Biochemist: The target is a flavodoxin-like domain-containing protein from an Actinomycetota bacterium: MKVLILYESRFGNGKKLCEQLKELFISKGHDAETCSVLDTGPGKLPEADFYVFSAPTRMFMLAPAMKSFLKNFKPSKEGSKYALMTTYLNPQVKALANMEKLLKPKNMVKVTNGFTVKVLGTEGPMEDGYGQKLEEFADKIIEVL

The starting design is a 77-residue minibinder: SALARAQRQLALLERDMQVALEDFGREYPDLDVPRLQRIFAELKQGFERGELTVAEVARRFAAELKQAVDELDAARQ

This is the structural model for those sequences.
Amino acid sequence: MKVLILYESRFGNGKKLCEQLKELFISKGHDAETCSVLDTGPGKLPEADFYVFSAPTRMFMLAPAMKSFLKNFKPSKEGSKYALMTTYLNPQVKALANMEKLLKPKNMVKVTNGFTVKVLGTEGPMEDGYGQKLEEFADKIIEVL
Amino acid sequence: SALARAQRQLALLERDMQVALEDFGREYPDLDVPRLQRIFAELKQGFERGELTVAEVARRFAAELKQAVDELDAARQ
Repeated sequence: MKVLILYESRFGNGKKLCEQLKELFISKGHDAETCSVLDTGPGKLPEADFYVFSAPTRMFMLAPAMKSFLKNFKPSKEGSKYALMTTYLNPQVKALANMEKLLKPKNMVKVTNGFTVKVLGTEGPMEDGYGQKLEEFADKIIEVL
Repeated sequence: SALARAQRQLALLERDMQVALEDFGREYPDLDVPRLQRIFAELKQGFERGELTVAEVARRFAAELKQAVDELDAARQ
């Protein structure tokens, strides 16, 4: 099973989070790859069995590059499963719901609750305890691969 | 102190706003960034005068940004 982790990150928090998630999947016996949506359009993605989408919340909204990416995104196959992640500075976090709404017409299946993590500044660090929370998130995804 | 904590919170909010305007400005070339910056400056002055909390500055600015983005999305359809 191949997990594709698609992310938008400018200041490193989301990238670090997604690289850690990738290493968790690999350490647990699953193939995983990260891909920045700032570098790659939706038509050039490798095939995958499972998707994780990660983007920051910006002034309470989904970051706009991920919004644009998801408007044109199509999974490799119907019924593909996905999970969602966001980083936030301010607690009104709409990015997960925004991404889910954009993915609803793509004939995909959301699994597990979305992952949220507070960043303490634009460039970090992320809040204490996020690593354990991330491992639990990865484990829940593995249960349904 | 409470004031120092609020001032740190405002600084983080201003950074979030600046990053948001860069990100949204990249995806929406017609976004009136100077107008939105003036709106934030006015809200920041309201905080400095004790008229607004940081949470109120954040809420009001986010609403202005959302409205501006929604108008541009509607024009694209």

What does the site look like?

Structural biologist: It is mostly loops. The target's Met59, Phe60, Met61 and Pro64 form a hydrophobic patch, covered by the binder's first and third helices. The first helix also passes the target's Arg10 and Arg58, along with Leu89 and Thr122. Every structure and outcome here is computed, not measured. We compare each variant with the reference, the best binder so far.

Biochemist: True or false: with Asp16Trp + Phe24Trp, the binder no longer binds as well as the starting design.

Structural biologist: True, predicted binding is far weaker. Asp16 lies against the target's Met59 and Leu89 and hydrogen-bonds to Asn90; tryptophan keeps only Leu89. Trp24 retains phenylalanine's contacts with target Met61 and Pro64 and adds Lys67. The lost polar contact or the extra bulk could be responsible.

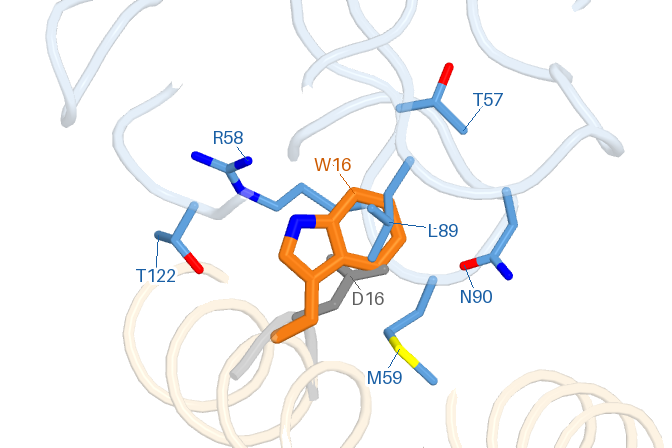
Asp16Trp near Met59, Leu89 and Asn90, with the old side chain gray, the new one orange and target residues blue. Throughout, dashed lines are the polar contacts of just the one model drawn; only those that persist from model to model count as bonds in the text.

Biochemist: Does Glu27Asp + Lys66Leu cost us anything?

Structural biologist: Yes, some predicted binding is lost. Glu27 hydrogen-bonds to the target's Ser68. The shorter aspartate instead pairs with Arg10 and bonds to the backbone of Ala65. Leu66 rests on target Met61, as lysine does. These contacts don't explain the decline.

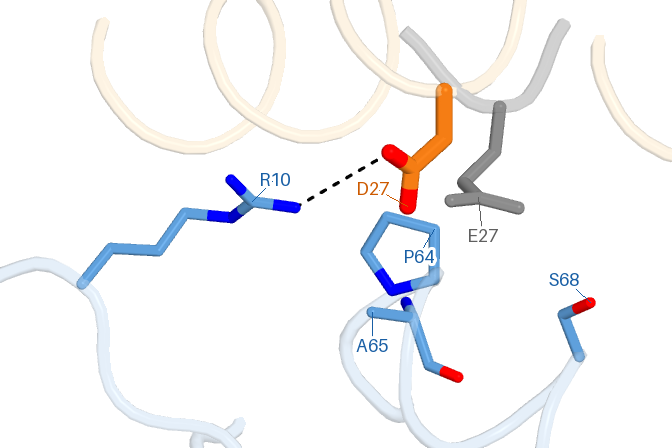
Glu27Asp with target Arg10, Pro64, Ala65 and Ser68.

Biochemist: Would you expect Asp23Asn + Phe24Ile to help the binder engage?

Structural biologist: No, it should hinder engagement severely, and no reliable pose emerges. Asp23 forms salt bridges with the target's Arg10 and Arg58, which neutral asparagine cannot do. Isoleucine also removes the ring lying on target Met61 and Pro64. Either loss could matter.

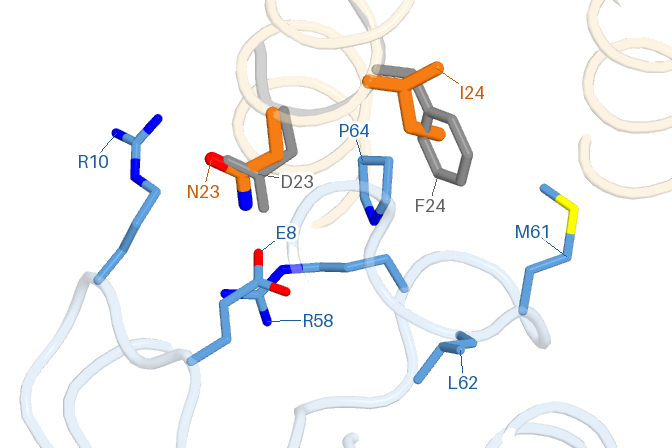
Asp23Asn + Phe24Ile laid onto the earlier pose, near target Arg10, Arg58, Met61 and Pro64.

Biochemist: What's the likely effect of Phe24Ile + Glu27Phe?

Structural biologist: Likely a loss in binding. Ile24 touches the target's Pro64 but no longer Met61. Phe27 lies across target Pro64, Ala65 and Ser68, without glutamate's hydrogen bond. Elsewhere, the binder's Asp16 and Asp73 lose their polar links. A ring at 27 apparently fails to make up for all that.

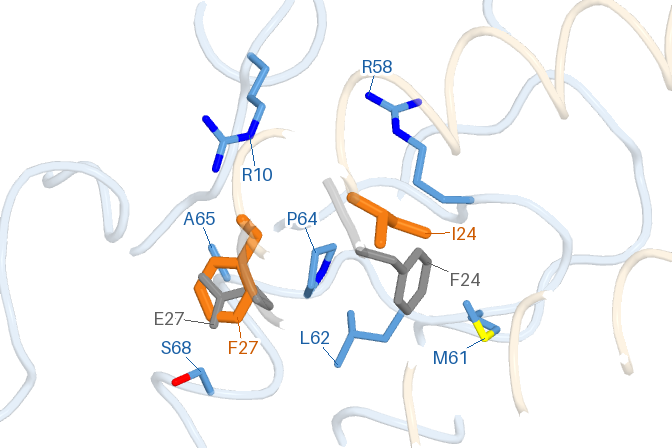
Phe24Ile + Glu27Phe with target Met61, Pro64, Ala65 and Ser68.

Biochemist: True or false: Arg8Glu + Arg15Phe weakens binding.

Structural biologist: False; it is predicted to bind about as well. Binder position 8 has no consistent contact with either charge. Phe15 keeps arginine's contact with the target's Thr122 and adds Leu89, without evident benefit. We keep the starting design.

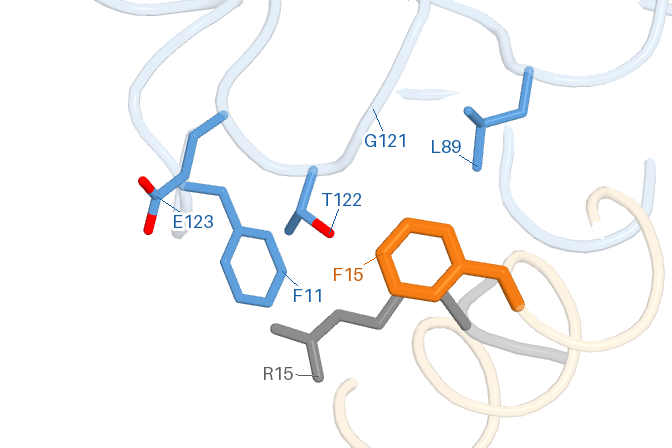
Arg15Phe near target Leu89, Thr122 and Glu123.

Biochemist: Is there a cost to Asp23Arg?

Structural biologist: Yes, a large predicted loss, with no dependable placement on the target. This single mutation puts a long, positive side chain where an acid bridges the target's Arg10 and Arg58. Repulsion is the natural inference, and the nearby target Glu8 apparently cannot offset it.

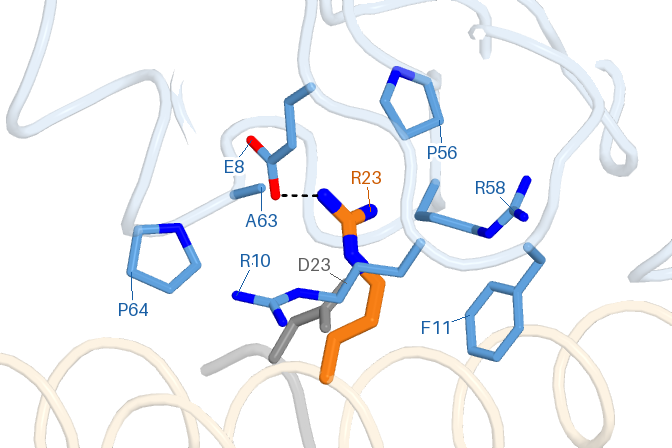
Asp23Arg with target Glu8, Arg10 and Arg58.

Biochemist: Should Asp23Glu + Tyr28Trp help?

Structural biologist: Yes, it should, and it becomes the reference. Glu23 keeps both salt bridges, and its longer side chain now also packs against the target's Arg10 and Arg58. Tyr28, in a binder loop, grazes target Pro64 and Lys67, whereas tryptophan makes no lasting contact. The binder's Arg15 also pairs with target Glu123. Glutamate's reach is a plausible cause, though the mutations come together.

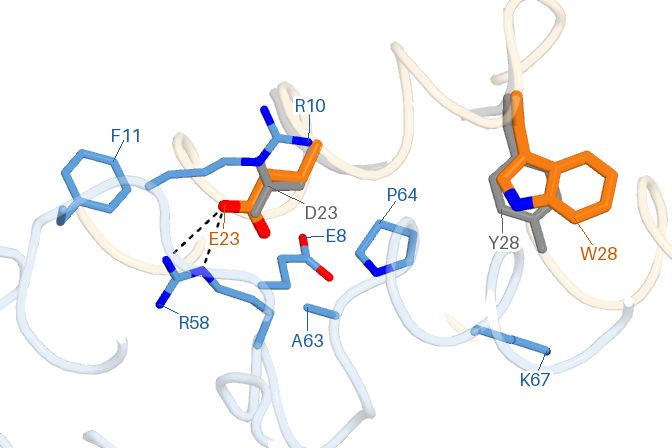
Asp23Glu + Tyr28Trp near target Arg10, Arg58, Pro64 and Lys67.

Biochemist: What is Glu27Val + Arg59Thr likely to do?

Structural biologist: Likely a gain in binding, so we carry both forward. Val27 gives up the hydrogen bond to the target's Ser68 but stays on Pro64, a suitable partner for a small nonpolar group. Binder residue 59 only brushes target Phe60 before and after, with threonine also near Gln92. Meanwhile, the binder's Asp16 gains hydrogen bonds to target Thr122, so the benefit may be indirect.

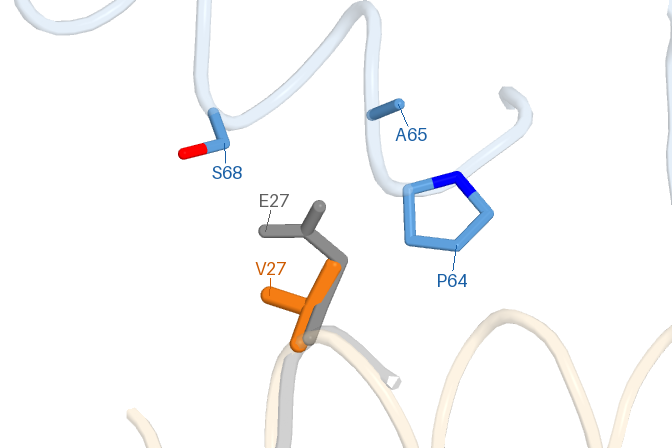
Glu27Val with target Pro64, Ala65 and Ser68.

Biochemist: True or false: with Leu12Asn, the binder falls behind this reference.

Structural biologist: True, it binds less well in the prediction. Leu12 skims the target's Leu89, Leu120, Gly121 and Thr122; polar asparagine skims only the leucines. The binder's Asp16 also loses its bonds to Thr122. A hydrophobic residue at 12 may help seat this stretch of helix.

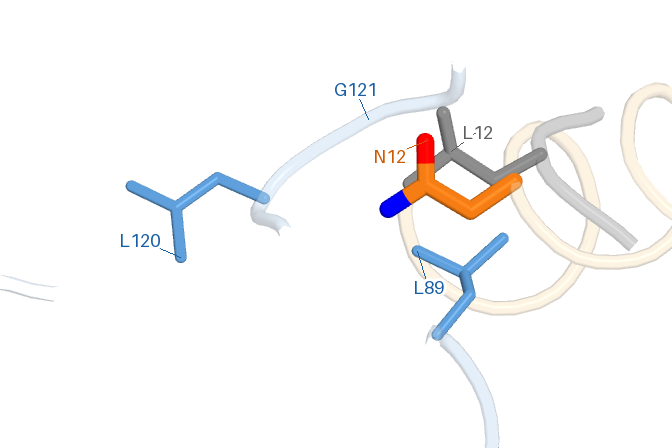
Leu12Asn with target Leu89, Leu120 and Gly121.

Biochemist: Does Phe24Leu + Ala58Leu cost us binding?

Structural biologist: Yes, heavily, by prediction, and the binder's position becomes uncertain. Leu24 removes the aromatic surface from the target's Met61 and Pro64. Leu58 adds bulk where the binder's alanine meets target Phe60, so crowding could contribute too.

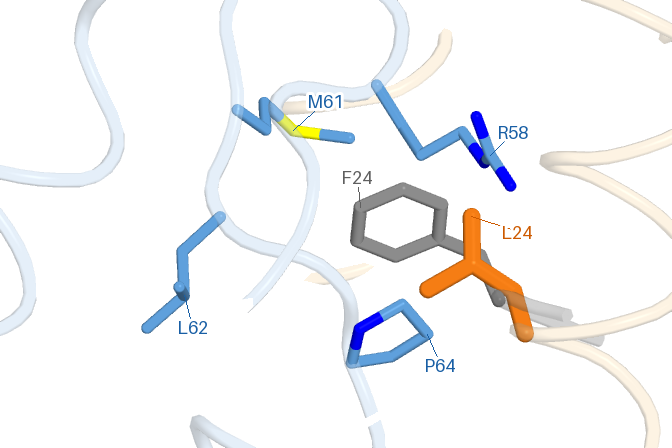
Phe24Leu near target Met61, Leu62 and Pro64.

Biochemist: Would you expect Arg15Ser + Phe24Tyr to improve engagement?

Structural biologist: No, it should be much worse. Ser15 trades the salt bridge to the target's Glu123 for a hydrogen bond to Thr122, while the binder's Asp16 loses its own bonds there. Tyr24 keeps the ring contacts and bonds to the backbone of target Leu62. Burying its hydroxyl may cost more than that bond repays, but I can't separate the two mutations.

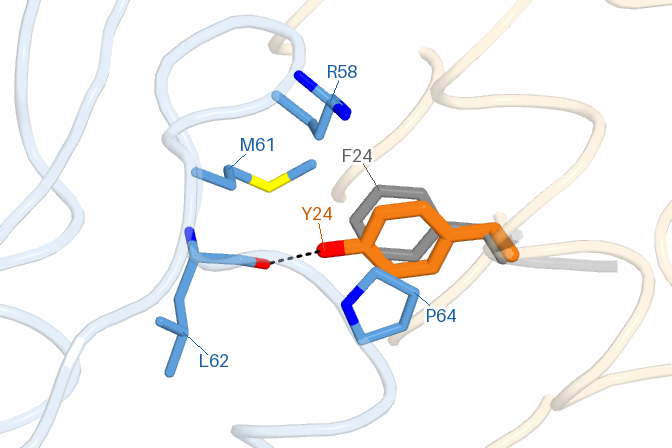
Phe24Tyr near target Met61, Leu62 and Pro64.

Biochemist: What's the likely effect of Met17Gln + Thr59Glu?

Structural biologist: Likely no real change, so the reference stands. Both original residues make only glancing contacts. Gln17 sits more firmly on the target's Met59, and Glu59 on its Phe60, while the binder's Asp16 loses a hydrogen bond to the Met59 backbone. Both positions seem to accept polar side chains.

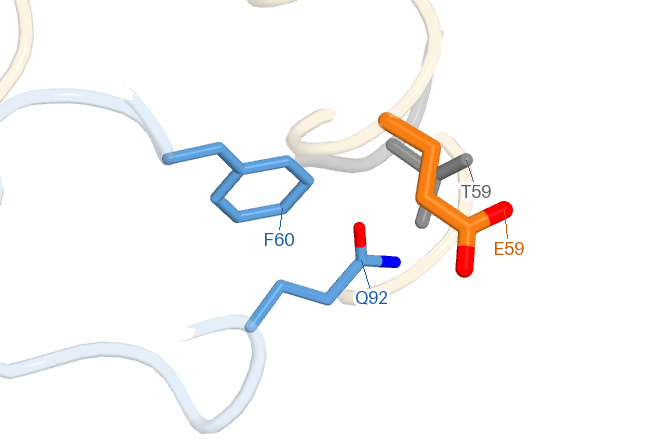
Thr59Glu with target Phe60 and Gln92.

Biochemist: True or false: Lys66Ser makes this a poorer binder.

Structural biologist: True, predicted binding drops. Both residues touch the target's Met61, and elsewhere the binder's Glu22 loses its salt bridge to target Arg10. Lysine's long chain may cover the methionine better. The earlier variant with leucine here also falls short, so hydrophobicity alone may not suffice.

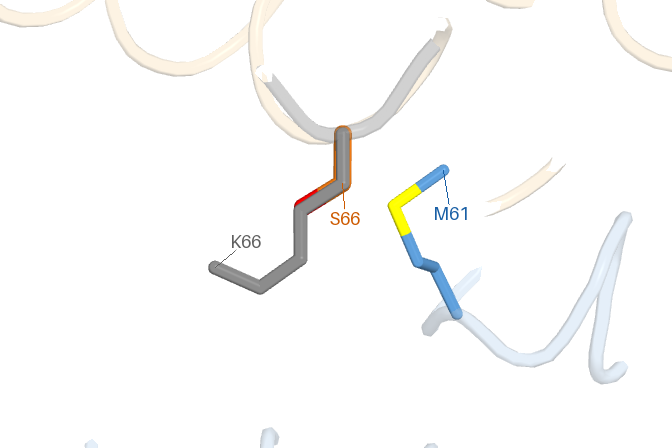
Lys66Ser beside target Met61.

Biochemist: Do we give anything up with Glu23Asp + Thr59Arg?

Structural biologist: Yes, binding is predicted to weaken. Both positions return to their starting residues. Asp23 keeps the two salt bridges but stops packing against the target's Arg58, and Arg59 merely grazes target Phe60. The binder's Asp16 loses its bonds to target Thr122. That fits a preference for glutamate at 23, without isolating it.

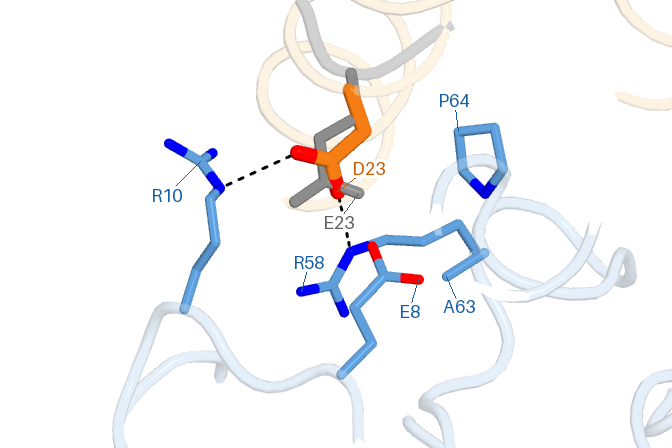
Glu23Asp with target Arg10, Arg58 and Pro64.

Biochemist: Would Leu12Ile + Met17Gly help?

Structural biologist: No, predicted engagement seems unaffected, and we keep the reference. Ile12 turns leucine's light touches into firmer contact with the target's Leu89, staying hydrophobic where asparagine does not. Gly17, like methionine, scarcely meets target Met59, which suggests that side chain contributes little.

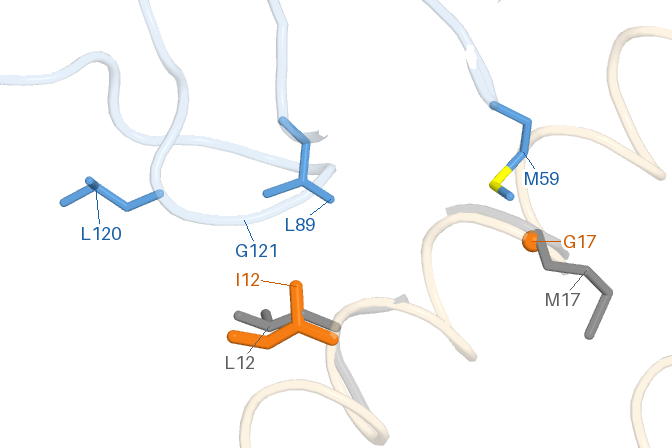
Leu12Ile + Met17Gly with target Met59, Leu89, Leu120 and Gly121.

Biochemist: What should we expect from Phe24Leu + Phe61Ile?

Structural biologist: Likely a large loss in binding. Leu24 keeps the target's Pro64 but loses Met61, and Ile61 hardly reaches target Met59, which the binder's Phe61 packs against. Aromatic rings pair well with methionine's polarizable sulfur, and both pairings disappear here.

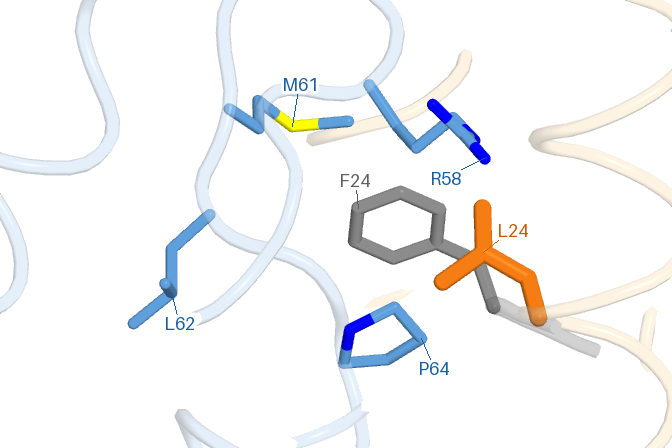
Phe24Leu near target Met61, Leu62 and Pro64.

Biochemist: True or false: with Phe24Lys, the binder no longer matches the reference.

Structural biologist: True, predicted binding is far poorer, with no trustworthy pose. This mutation isolates position 24. A flexible, charged side chain replaces the ring on the target's Met61 and Pro64, and that nonpolar surface probably cannot repay the cost of burying a charge.

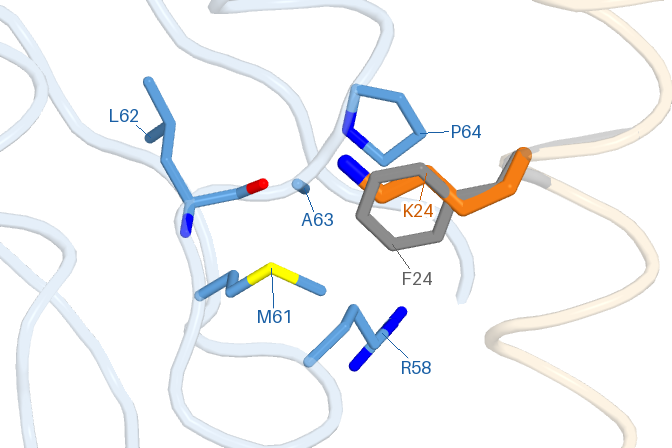
Phe24Lys laid onto the earlier pose, near target Met61, Leu62 and Pro64.

Biochemist: Does Asp16Tyr + Glu22Asp cost us anything?

Structural biologist: Yes, a great deal of predicted binding. Tyr16 bonds to the backbone of the target's Gly121 but loses aspartate's hydrogen bonds to Met59 and Thr122. The shorter Asp22 no longer reaches target Arg10. As with tryptophan, a large ring at 16 may suit this polar spot poorly, though neither appears alone.

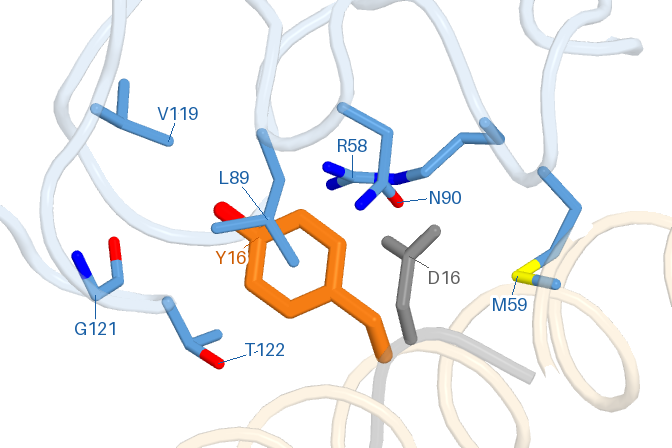
Asp16Tyr near target Met59, Leu89, Gly121 and Thr122.

Biochemist: Would you expect Asp16Glu to help?

Structural biologist: Yes, it should help, and it becomes the reference. The extra methylene lets the acid form a salt bridge with the target's Arg58, while it still touches Met59 and Leu89 and hydrogen-bonds to Thr122. The bond to the Met59 backbone goes, as does the binder's Glu22 bridge to target Arg10. The new charge pair probably outweighs those losses.

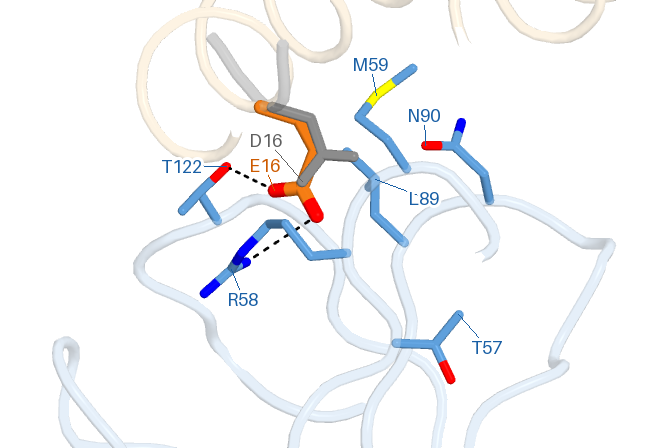
Asp16Glu with target Arg58, Met59, Leu89 and Thr122.

Biochemist: Which design is best overall?

Structural biologist: That one, carrying Asp16Glu + Asp23Glu + Glu27Val + Tyr28Trp + Arg59Thr. It is predicted to bind far better than the start, with a confidently modelled interface. Its sequence is: SALARAQRQLALLEREMQVALEEFGRVWPDLDVPRLQRIFAELKQGFERGELTVAEVATRFAAELKQAVDELDAARQ

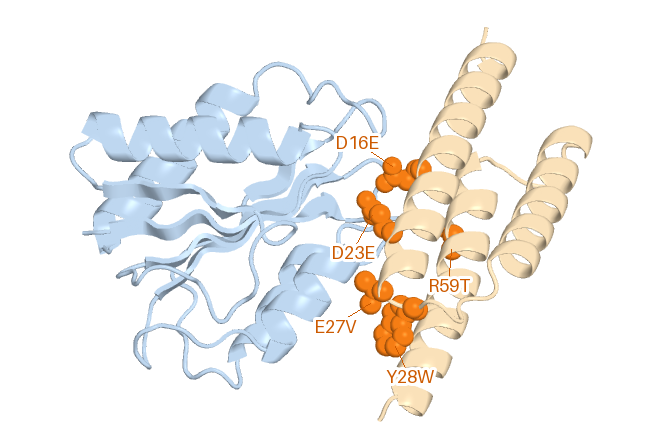
The final complex, with the target pale blue, the binder pale orange and side chains that differ from the start as orange spheres.

Biochemist: So what does this target want from a binder?

Structural biologist: The predictions favor long acidic side chains beside a hydrophobic core. Glutamate at binder position 23 bridges the target's Arg10 and Arg58, and glutamate at 16 reaches Arg58 and Thr122. They favor phenylalanine at 24, over target Met61 and Pro64; every variant replacing it does worse, though only lysine appears alone. The binder's Leu13, Ala20, Phe61, Ala62 and Leu65 cover target Met59.

Around that core, the predictions support a hydrophobic residue at binder position 12, lysine at 66 and, less certainly, valine at 27. Positions 8 and 17 look permissive. They argue against a positive charge at 23 or 24 and, on evidence from paired mutations, against neutralizing 23, putting large rings at 16, or trading the phenylalanines at 24 and 61 for aliphatic side chains.